The target was a TfoX N-terminal domain-containing protein from Bacteroidota.

Target sequence: MSYNQRLADRVRELLEDRDDVTEKAMFSGICFMVDEKMCICVTSTGLLCRVGASKAEEKLENTNCRQMINNGRTMKDFVYVDDTDVEKQQELRYWLSLCLEFNPLAKSSKKKK

Starting nanobody (VHH), numbered sequentially along the chain: QLQLQESGPGLVKPSETLSLTCTVSGGSVRSKVYYWGWIRQPPGKGLEWIGHISSSGSTDYNPSLENRVTISVDTSKNQFSLKLSSVTAADTAVYYCARLVLNFKDIPSVIVRGQGTLVTVSS

Predicted complex (target, then binder):
């Protein structure tokens, strides 16, 4: 069932010009990894956006998004956005741009073993 | 690492066309996520958005300038350009090319910009 495939296709299209994108099953959905770092994930109901703590705090105050809680801990870099809030491509493009701007600053899973 | 570099003449005569090119490296003007734009800062004044273009060629211009502005993209050279026609002394400014994002209301935010180039309009 898993994730919103149409939304995932829209994200995939927006990233098609890049050669550093891979997809992994994570966070109960499909996650787009950019430069080997988690960038944005598509769930069954919307997006999990990795935008960094400062931007997440801003968007929680002025948009319809929600804090990510994982095992009782607030995941400060992340917000959930409902698929109904990104029906227009410009809305999706904007959220993805916030994720892509944070991505170079994001902490990677370390390489080696 | 994304870098933007403006190039073009620093001196333009009144009534002629100001023409600038931005060369993009470490990124692609073909991006479907970002917009490519021009902003300027007249001496002693704040920044003014001139306009921007998407990778598909869709443009949006500052209404105060729209009759004189053309922004275009050249994907083969990874460049985008500005032409501003019929210039006057009021067009003297530091011109910056920029990578932009737009919010839900299509309000641009500059994320990365070039160093800027001074263009003086003078006889």
């Amino acid at each position: 069932m898993s994730y919103n495939q149409r939304l995932a296709d829209r994200v995939r299209e927006l990233l098609e010009d890049r050669d550093d994108v891979t997809e992994k099953a994570m966070f109960s959905g499909i996650c787009f990894m950019v430069d080997e770092k988690m960038c944005i994930c598509v769930t069954s109901t919307g997006l999990l956006c990795r935008v960094g703590a400062s931007k997440a705090e801003e968007k929680l105050e002025n948009t319809n998004c929600r804090q990510m809680i994982n095992n009782g801990r607030t995941m400060k870099d992340f917000v959930y956005v409902d698929d109904t809030d990104v029906e227009k491509q410009q809305e999706l493009r904007y959220w993805l741009s916030l994720c892509l701007e944070f991505n170079p600053l994001a902490k990677s899973s370390k390489k080696k073993k | 690492q994304l870098q933007l570099q403006e190039s073009g003449p620093g001196l333009v005569k009144p009534s002629e066309t100001l023409s600038l090119t931005c060369t993009v490296s470490g990124g692609s003007v073909r991006s479907k996520v970002y917009y490519w734009g021009w902003i300027r800062q007249p001496p002693g004044k704040g920044l003014e958005w001139i306009g921007h273009i998407s990778s598909s060629g869709s443009t949006d211009y500052n209404p105060s300038l729209e009759n004189r502005v053309t922004i275009s993209v050249d994907t083969s050279k990874n460049q985008f350009s500005l032409k501003l026609s019929s210039v006057t002394a009021a067009d003297t400014a530091v011109y910056y090319c920029a990578r932009l994002v737009l919010n839900f209301k299509d309000i641009p935010s500059v994320i990365v910009r070039g160093q800027g180039t001074l263009v003086t309009v003078s006889s």

All structures and binding outcomes here were predicted by computation, and none was measured.

Round 1 mutated the binder's Asp106 to Gly, in CDR3. Direction of predicted binding: sharply upward. The starting nanobody could not be placed reliably on the target, so there were no earlier contacts to compare, and Gly106 itself made no lasting contact. The contacts therefore did not explain the gain. Glycine may have let the loop bend into a more suitable shape, or removing a negative charge may have helped near a site with several acidic residues. This variant became the baseline.

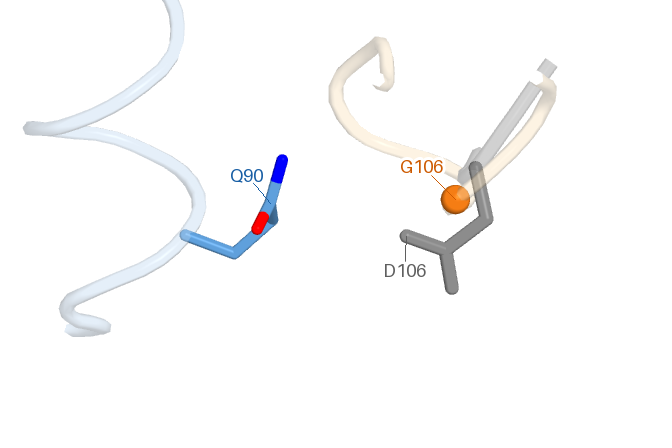
Asp106 to Gly, with the old side chain in gray, the new residue in orange and the target's Gln90 in blue. Only one of the repeated predictions is pictured each time, with dashes for its possible hydrogen bonds; the discussion ignores those that don't recur across predictions.

Round 2 changed Ser109 to Glu, also in CDR3. The binder bearing it was predicted to outperform the baseline. Ser109 had made no consistent contact, whereas the longer glutamate just reached the target's Tyr94. Elsewhere, the binder's Val33 came to rest against target Arg93, and its Val101 against Tyr94. With so light a direct contact, the benefit may have come partly from better seating of the loops. Glu109 was carried forward.

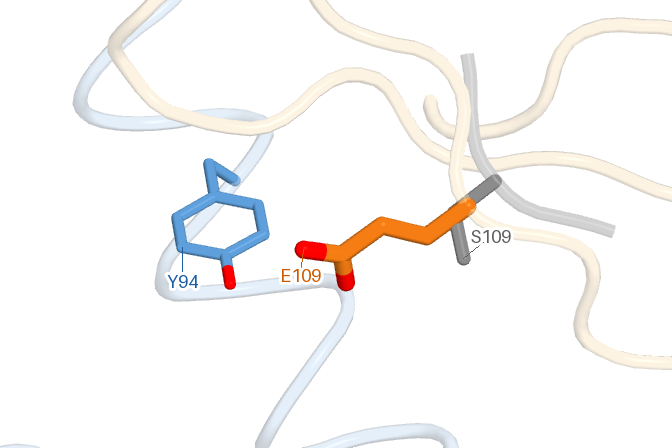
Ser109 to Glu, shown with the target's Tyr94.

Round 3 combined Lys32 to Arg in CDR1 with Ile111 to Arg in CDR3. As far as modelled binding went, the pair was highly beneficial. Lys32 had formed salt bridges with the target's Glu13 and Glu16. Arg32 lost the first but kept the second, along with the packing on target Leu14 and Glu16 and a backbone hydrogen bond to target Arg93.

Ile111 had only rested against the target's Glu101. Arg111 preserved that contact and added a salt bridge to it, plus a hydrogen bond to target Ser97, one helical turn away. The binder's Glu109 also settled more closely on Tyr94, while its Val33 left Arg93. A long, positive side chain seemed well matched to the acid and hydroxyl on this helix, although neither mutation was tested alone and the credit could not be divided. Both entered the baseline.

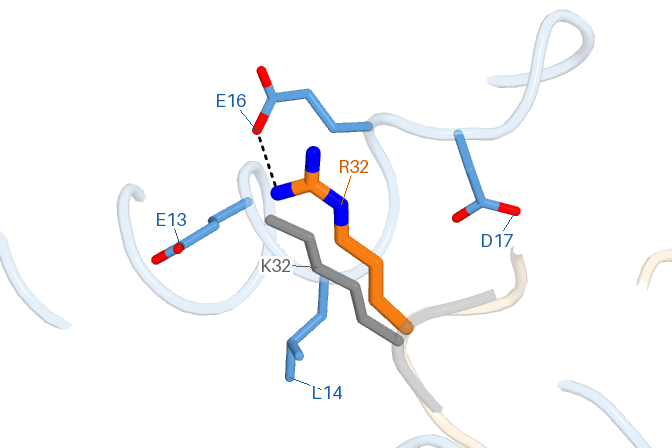
Lys32 to Arg, shown with the target's Glu13, Leu14, Glu16 and Asp17.

Round 4 took Tyr34 to Phe in CDR1. Direction of computed binding: downward. Tyr34 had lain against the target's Ser97 and Glu101 and hydrogen-bonded to the latter. Phenylalanine kept the packing and extended it to target Leu100, but had no hydroxyl for the bond. The binder also lost Arg99's salt bridge to Glu101, Phe104's contact with target Thr63 and Glu109's hydrogen bond to Tyr94. Its Val33 regained Arg93, but its Arg111 sat near the like charge of target Lys55. The hydroxyl probably helped organize the surrounding polar contacts, and Tyr34 stayed.

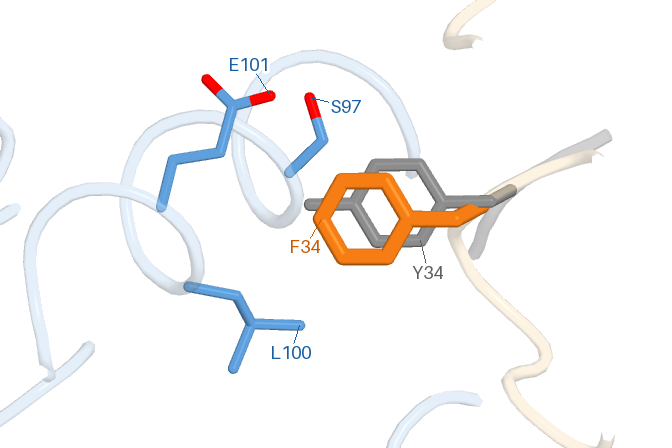
Tyr34 to Phe, shown with the target's Ser97, Leu100 and Glu101.

Round 5 mutated Phe104 to His in CDR3. This binder underperformed the baseline in the predictions. Phe104 had nestled among the target's Thr63, Glu91, Tyr94 and Trp95, while histidine reached only the two aromatic residues. The binder's Glu109 also lost both its hydrogen bond and its packing with Tyr94. The smaller, more polar ring apparently covered this patch less well, and phenylalanine was retained.

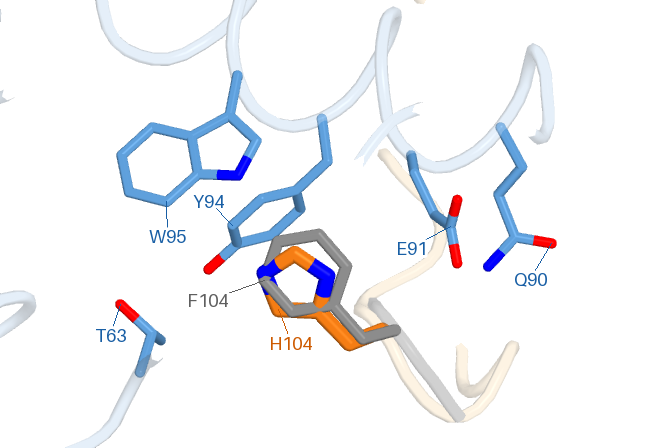
Phe104 to His, shown with the target's Thr63, Gln90, Glu91, Tyr94 and Trp95.

Round 6 changed the binder's Arg111 to Asp. For predicted binding, the mutation was severely detrimental. Arginine had bonded to the target's Ser97 and Glu101, but with aspartate no dependable arrangement of the complex emerged. A short acidic side chain could not have kept the salt bridge and would likely have repelled Glu101. The baseline was unchanged.

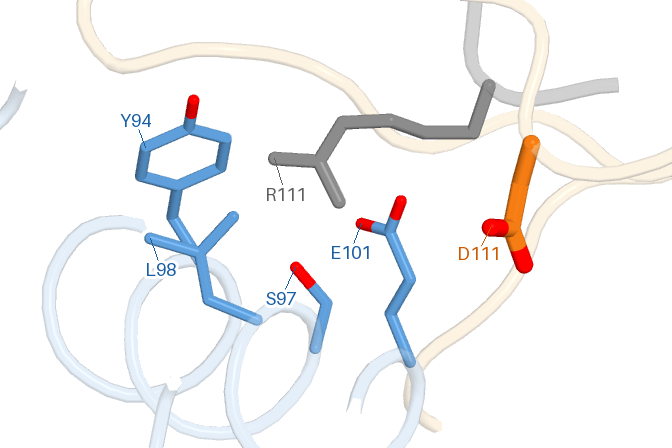
Arg111 to Asp, shown with the target's Tyr94, Ser97, Leu98 and Glu101.

Round 7 paired Ser31 to His in CDR1 with Arg111 to Trp in CDR3. Expected binding moved steeply downward. Ser31 had only grazed the target's Asp17, whereas His31 packed against target Arg18 and hydrogen-bonded to it. Trp111 spread across the target's Tyr94, Ser97, Leu98 and Glu101, but without arginine's salt bridge or hydrogen bond.

The binder's Arg32, Val33 and Val101 gained packing on target Asp17, Arg93 and Ser97, respectively, while its Tyr34 lost its hold on both Ser97 and Glu101. Broader packing seemed a poor exchange for the polar bonds around Glu101, though the loss could not be assigned to either mutation alone. Neither was kept.

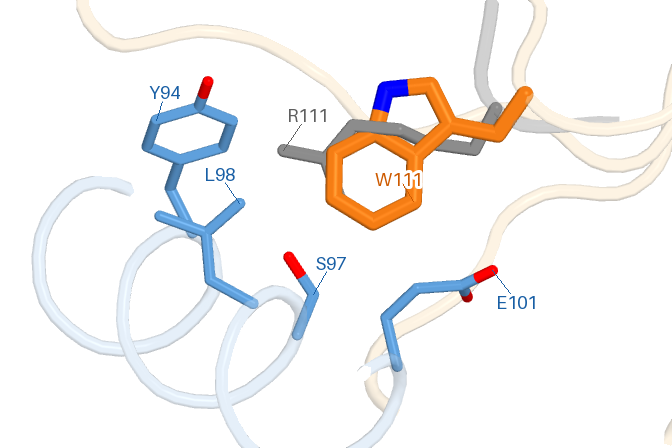
Arg111 to Trp, shown with the target's Tyr94, Ser97, Leu98 and Glu101.

Round 8 mutated the binder's Val101 to Tyr, in CDR3. The variant was predicted to fall far short of the baseline. Valine had sat against the target's Tyr94, and with tyrosine in its place the nanobody could no longer be positioned with confidence. No new contacts were available to explain this, but the large ring plausibly did not fit between the loop and the target helix. Val101 remained.

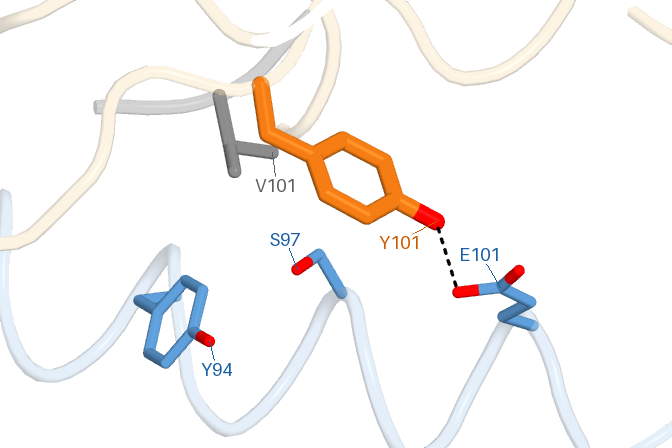
The binder's Val101 to Tyr, shown with the target's Tyr94, Ser97 and Glu101.

Round 9 made two CDR1 mutations, Ser31 to His and Tyr34 to Lys. As far as computed binding went, they were strongly detrimental. In the baseline, Ser31 had brushed target Asp17 and Tyr34 had engaged target Ser97 and Glu101, but the double mutant gave no trustworthy complex. Lysine could in principle have paired with Glu101, yet a flexible chain may have been no substitute for a rigid ring with a well-placed hydroxyl. A contribution from His31 could not be excluded, and both mutations were dropped.

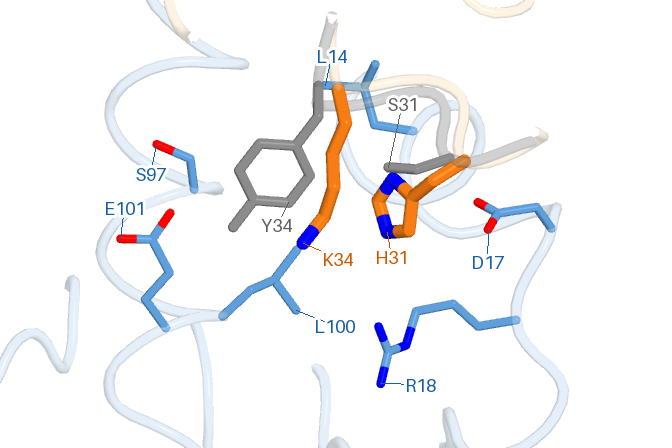
Tyr34 to Lys and Ser31 to His, laid onto the earlier design's pose, with the target's Leu14, Asp17, Arg18, Ser97, Leu100 and Glu101.

Round 10 took the binder's Arg111 to Leu. Direction of modelled binding: sharply downward. Leucine still touched the target's Glu101 but offered neither the salt bridge to it nor the hydrogen bond to Ser97. The binder gained packing from Val33 to target Leu14 and from Val101 to target Ser97. Its Tyr35 picked up a hydrogen bond to target Gln90, while its Asn103 lost a backbone bond to that residue. As a single mutation, this suggested that position 111 needed arginine's charge and hydrogen bonding as well as its bulk. Arg111 was kept.

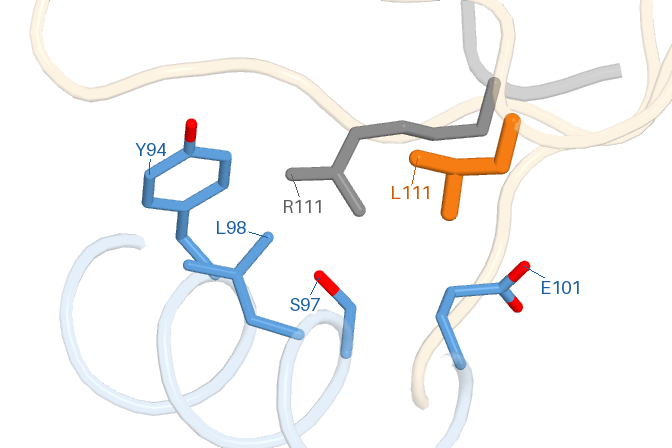
Arg111 to Leu, shown with the target's Tyr94, Ser97, Leu98 and Glu101.

Round 11 changed the binder's Val101 to Thr. The nanobody bearing it was predicted to underperform the baseline by a wide margin. Where valine had packed against the target's Tyr94, threonine only skimmed Tyr94 and Ser97, and the binder's Glu109 lost its packing on Tyr94 too. Threonine has nearly the shape of valine, with a hydroxyl replacing a methyl. Together with round 8, this pointed to a need for a side chain both compact and nonpolar. The baseline stood.

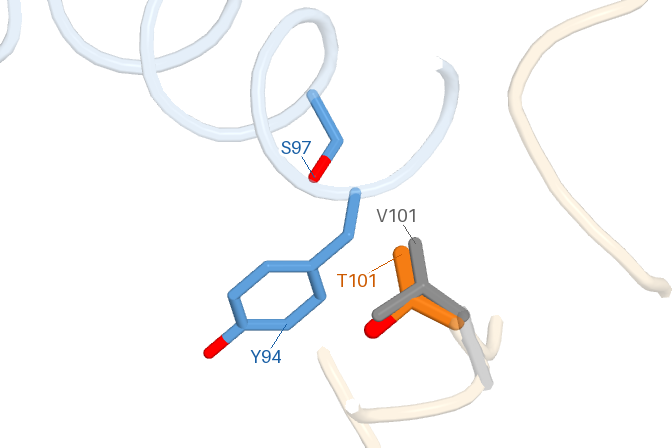
The binder's Val101 to Thr, shown with the target's Tyr94 and Ser97.

Round 12 mutated the binder's Glu109 to Leu. For expected binding, this was very damaging. Glutamate had packed on the target's Tyr94 and hydrogen-bonded to it, while leucine made only glancing contact. The binder also lost the salt bridge from Arg99 to target Glu101 and the hydrogen bond from Arg111 to target Ser97. The carboxylate may have helped position those arginines besides engaging Tyr94, a role that neither leucine nor the earlier, shorter serine seemed suited to fill. Glu109 stayed.

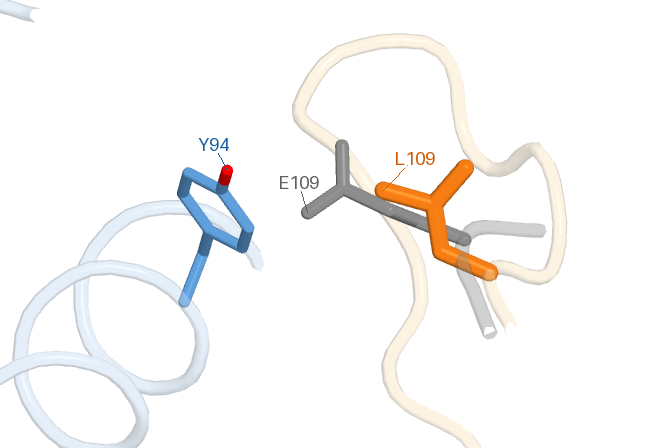
Glu109 to Leu, shown with the target's Tyr94.

Round 13 took the binder's Phe104 to Leu. Predicted binding moved downward. Leucine preserved the contacts with the target's Glu91, Tyr94 and Trp95 but did not reach Thr63. As with histidine, the binder's Glu109 lost its hydrogen bond and packing with Tyr94. Hydrophobic character alone did not appear to replace the reach and flat face of the phenyl ring, and the mutation was set aside.

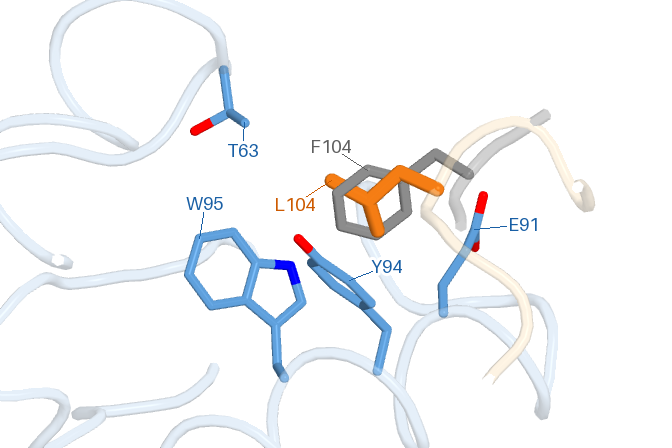
Phe104 to Leu, shown with the target's Thr63, Glu91, Tyr94 and Trp95.

Round 14 changed Phe104 to Trp. This binder performed far below the baseline in the predictions. Despite its size, tryptophan packed only on the target's Thr63 and Tyr94, giving up Glu91 and Trp95, and the binder's Glu109 again lost its grip on Tyr94. The fused rings probably could not settle where phenylalanine had, and excess bulk seemed costlier here than the smaller histidine or leucine. Phe104 remained.

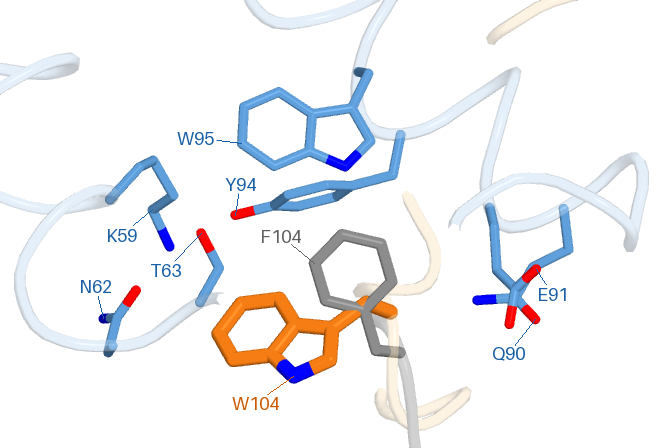
Phe104 to Trp, shown with target residues including Thr63, Glu91, Tyr94 and Trp95.

Round 15 mutated Val33 to Tyr in CDR1. As far as modelled binding went, it was highly detrimental. Valine had fitted against the target's Leu96, Ser97 and Leu100. Tyrosine kept only Leu100 and formed a hydrogen bond to target Arg18, while the binder's Arg111 lost its packing on target Glu101. The ring was likely too large for valine's seat on the helix, and the new bond did not compensate. The mutation was not kept.

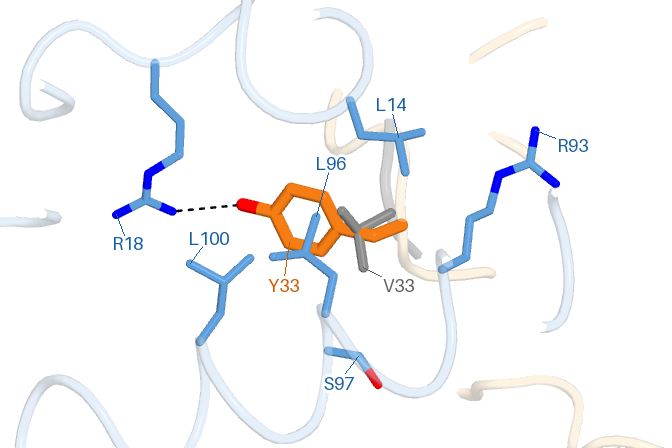
Val33 to Tyr, shown with the target's Leu14, Arg18, Arg93, Leu96, Ser97 and Leu100.

Round 16 changed the binder's Tyr34 to Asn. Direction of computed binding: steeply downward. Tyrosine had supplied packing on the target's Ser97 and Glu101 and a hydrogen bond to Glu101, whereas the asparagine variant had no reliable placement. Asparagine can form hydrogen bonds but was presumably too short to do the same job. The milder loss with phenylalanine suggested that the ring mattered as well as the hydroxyl. Tyr34 was retained.

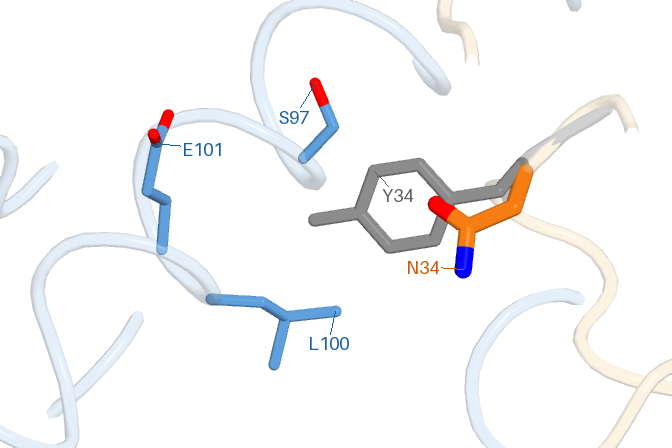
Tyr34 to Asn, shown with the target's Ser97, Leu100 and Glu101.

The highest-ranked design in the series was the baseline from round 3, carrying Lys32 to Arg, Asp106 to Gly, Ser109 to Glu and Ile111 to Arg. It had a confidently modelled interface and was predicted to bind far better than the starting nanobody.

Final sequence: QLQLQESGPGLVKPSETLSLTCTVSGGSVRSRVYYWGWIRQPPGKGLEWIGHISSSGSTDYNPSLENRVTISVDTSKNQFSLKLSSVTAADTAVYYCARLVLNFKGIPEVRVRGQGTLVTVSS

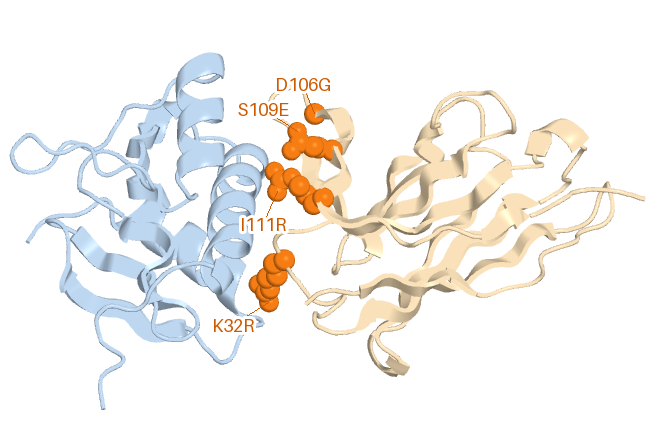
The whole final complex, with the target in pale blue, the binder in pale orange and the side chains that differ from the start as orange spheres.

Overall, the predictions favored a binder that laid CDR1 and CDR3 along the target's helical stretch from Gln90 to Glu101. Around target Ser97 and Glu101, they favored positive charge and hydrogen-bond donors, supplied by the binder's Arg111, Arg99 and Tyr34. Around target Tyr94, they favored a compact nonpolar valine at binder position 101, phenylalanine at 104 and a hydrogen-bonding glutamate at 109. A small hydrophobic residue at binder position 33 suited target Leu96 and Leu100, and glycine was preferred to aspartate at 106 despite making no steady contact. The binder's Arg32 paired with target Glu16, its Tyr35 bonded to target Arg93, and its Leu102 and Asn103 met target Gln90, though none of these was varied alone. The predictions disfavored acidic or hydrophobic residues at binder position 111, bulky rings at 33 or 101, a polar group at 101, leucine at 109, a larger or smaller side chain at 104, and loss of either the ring or the hydroxyl at 34.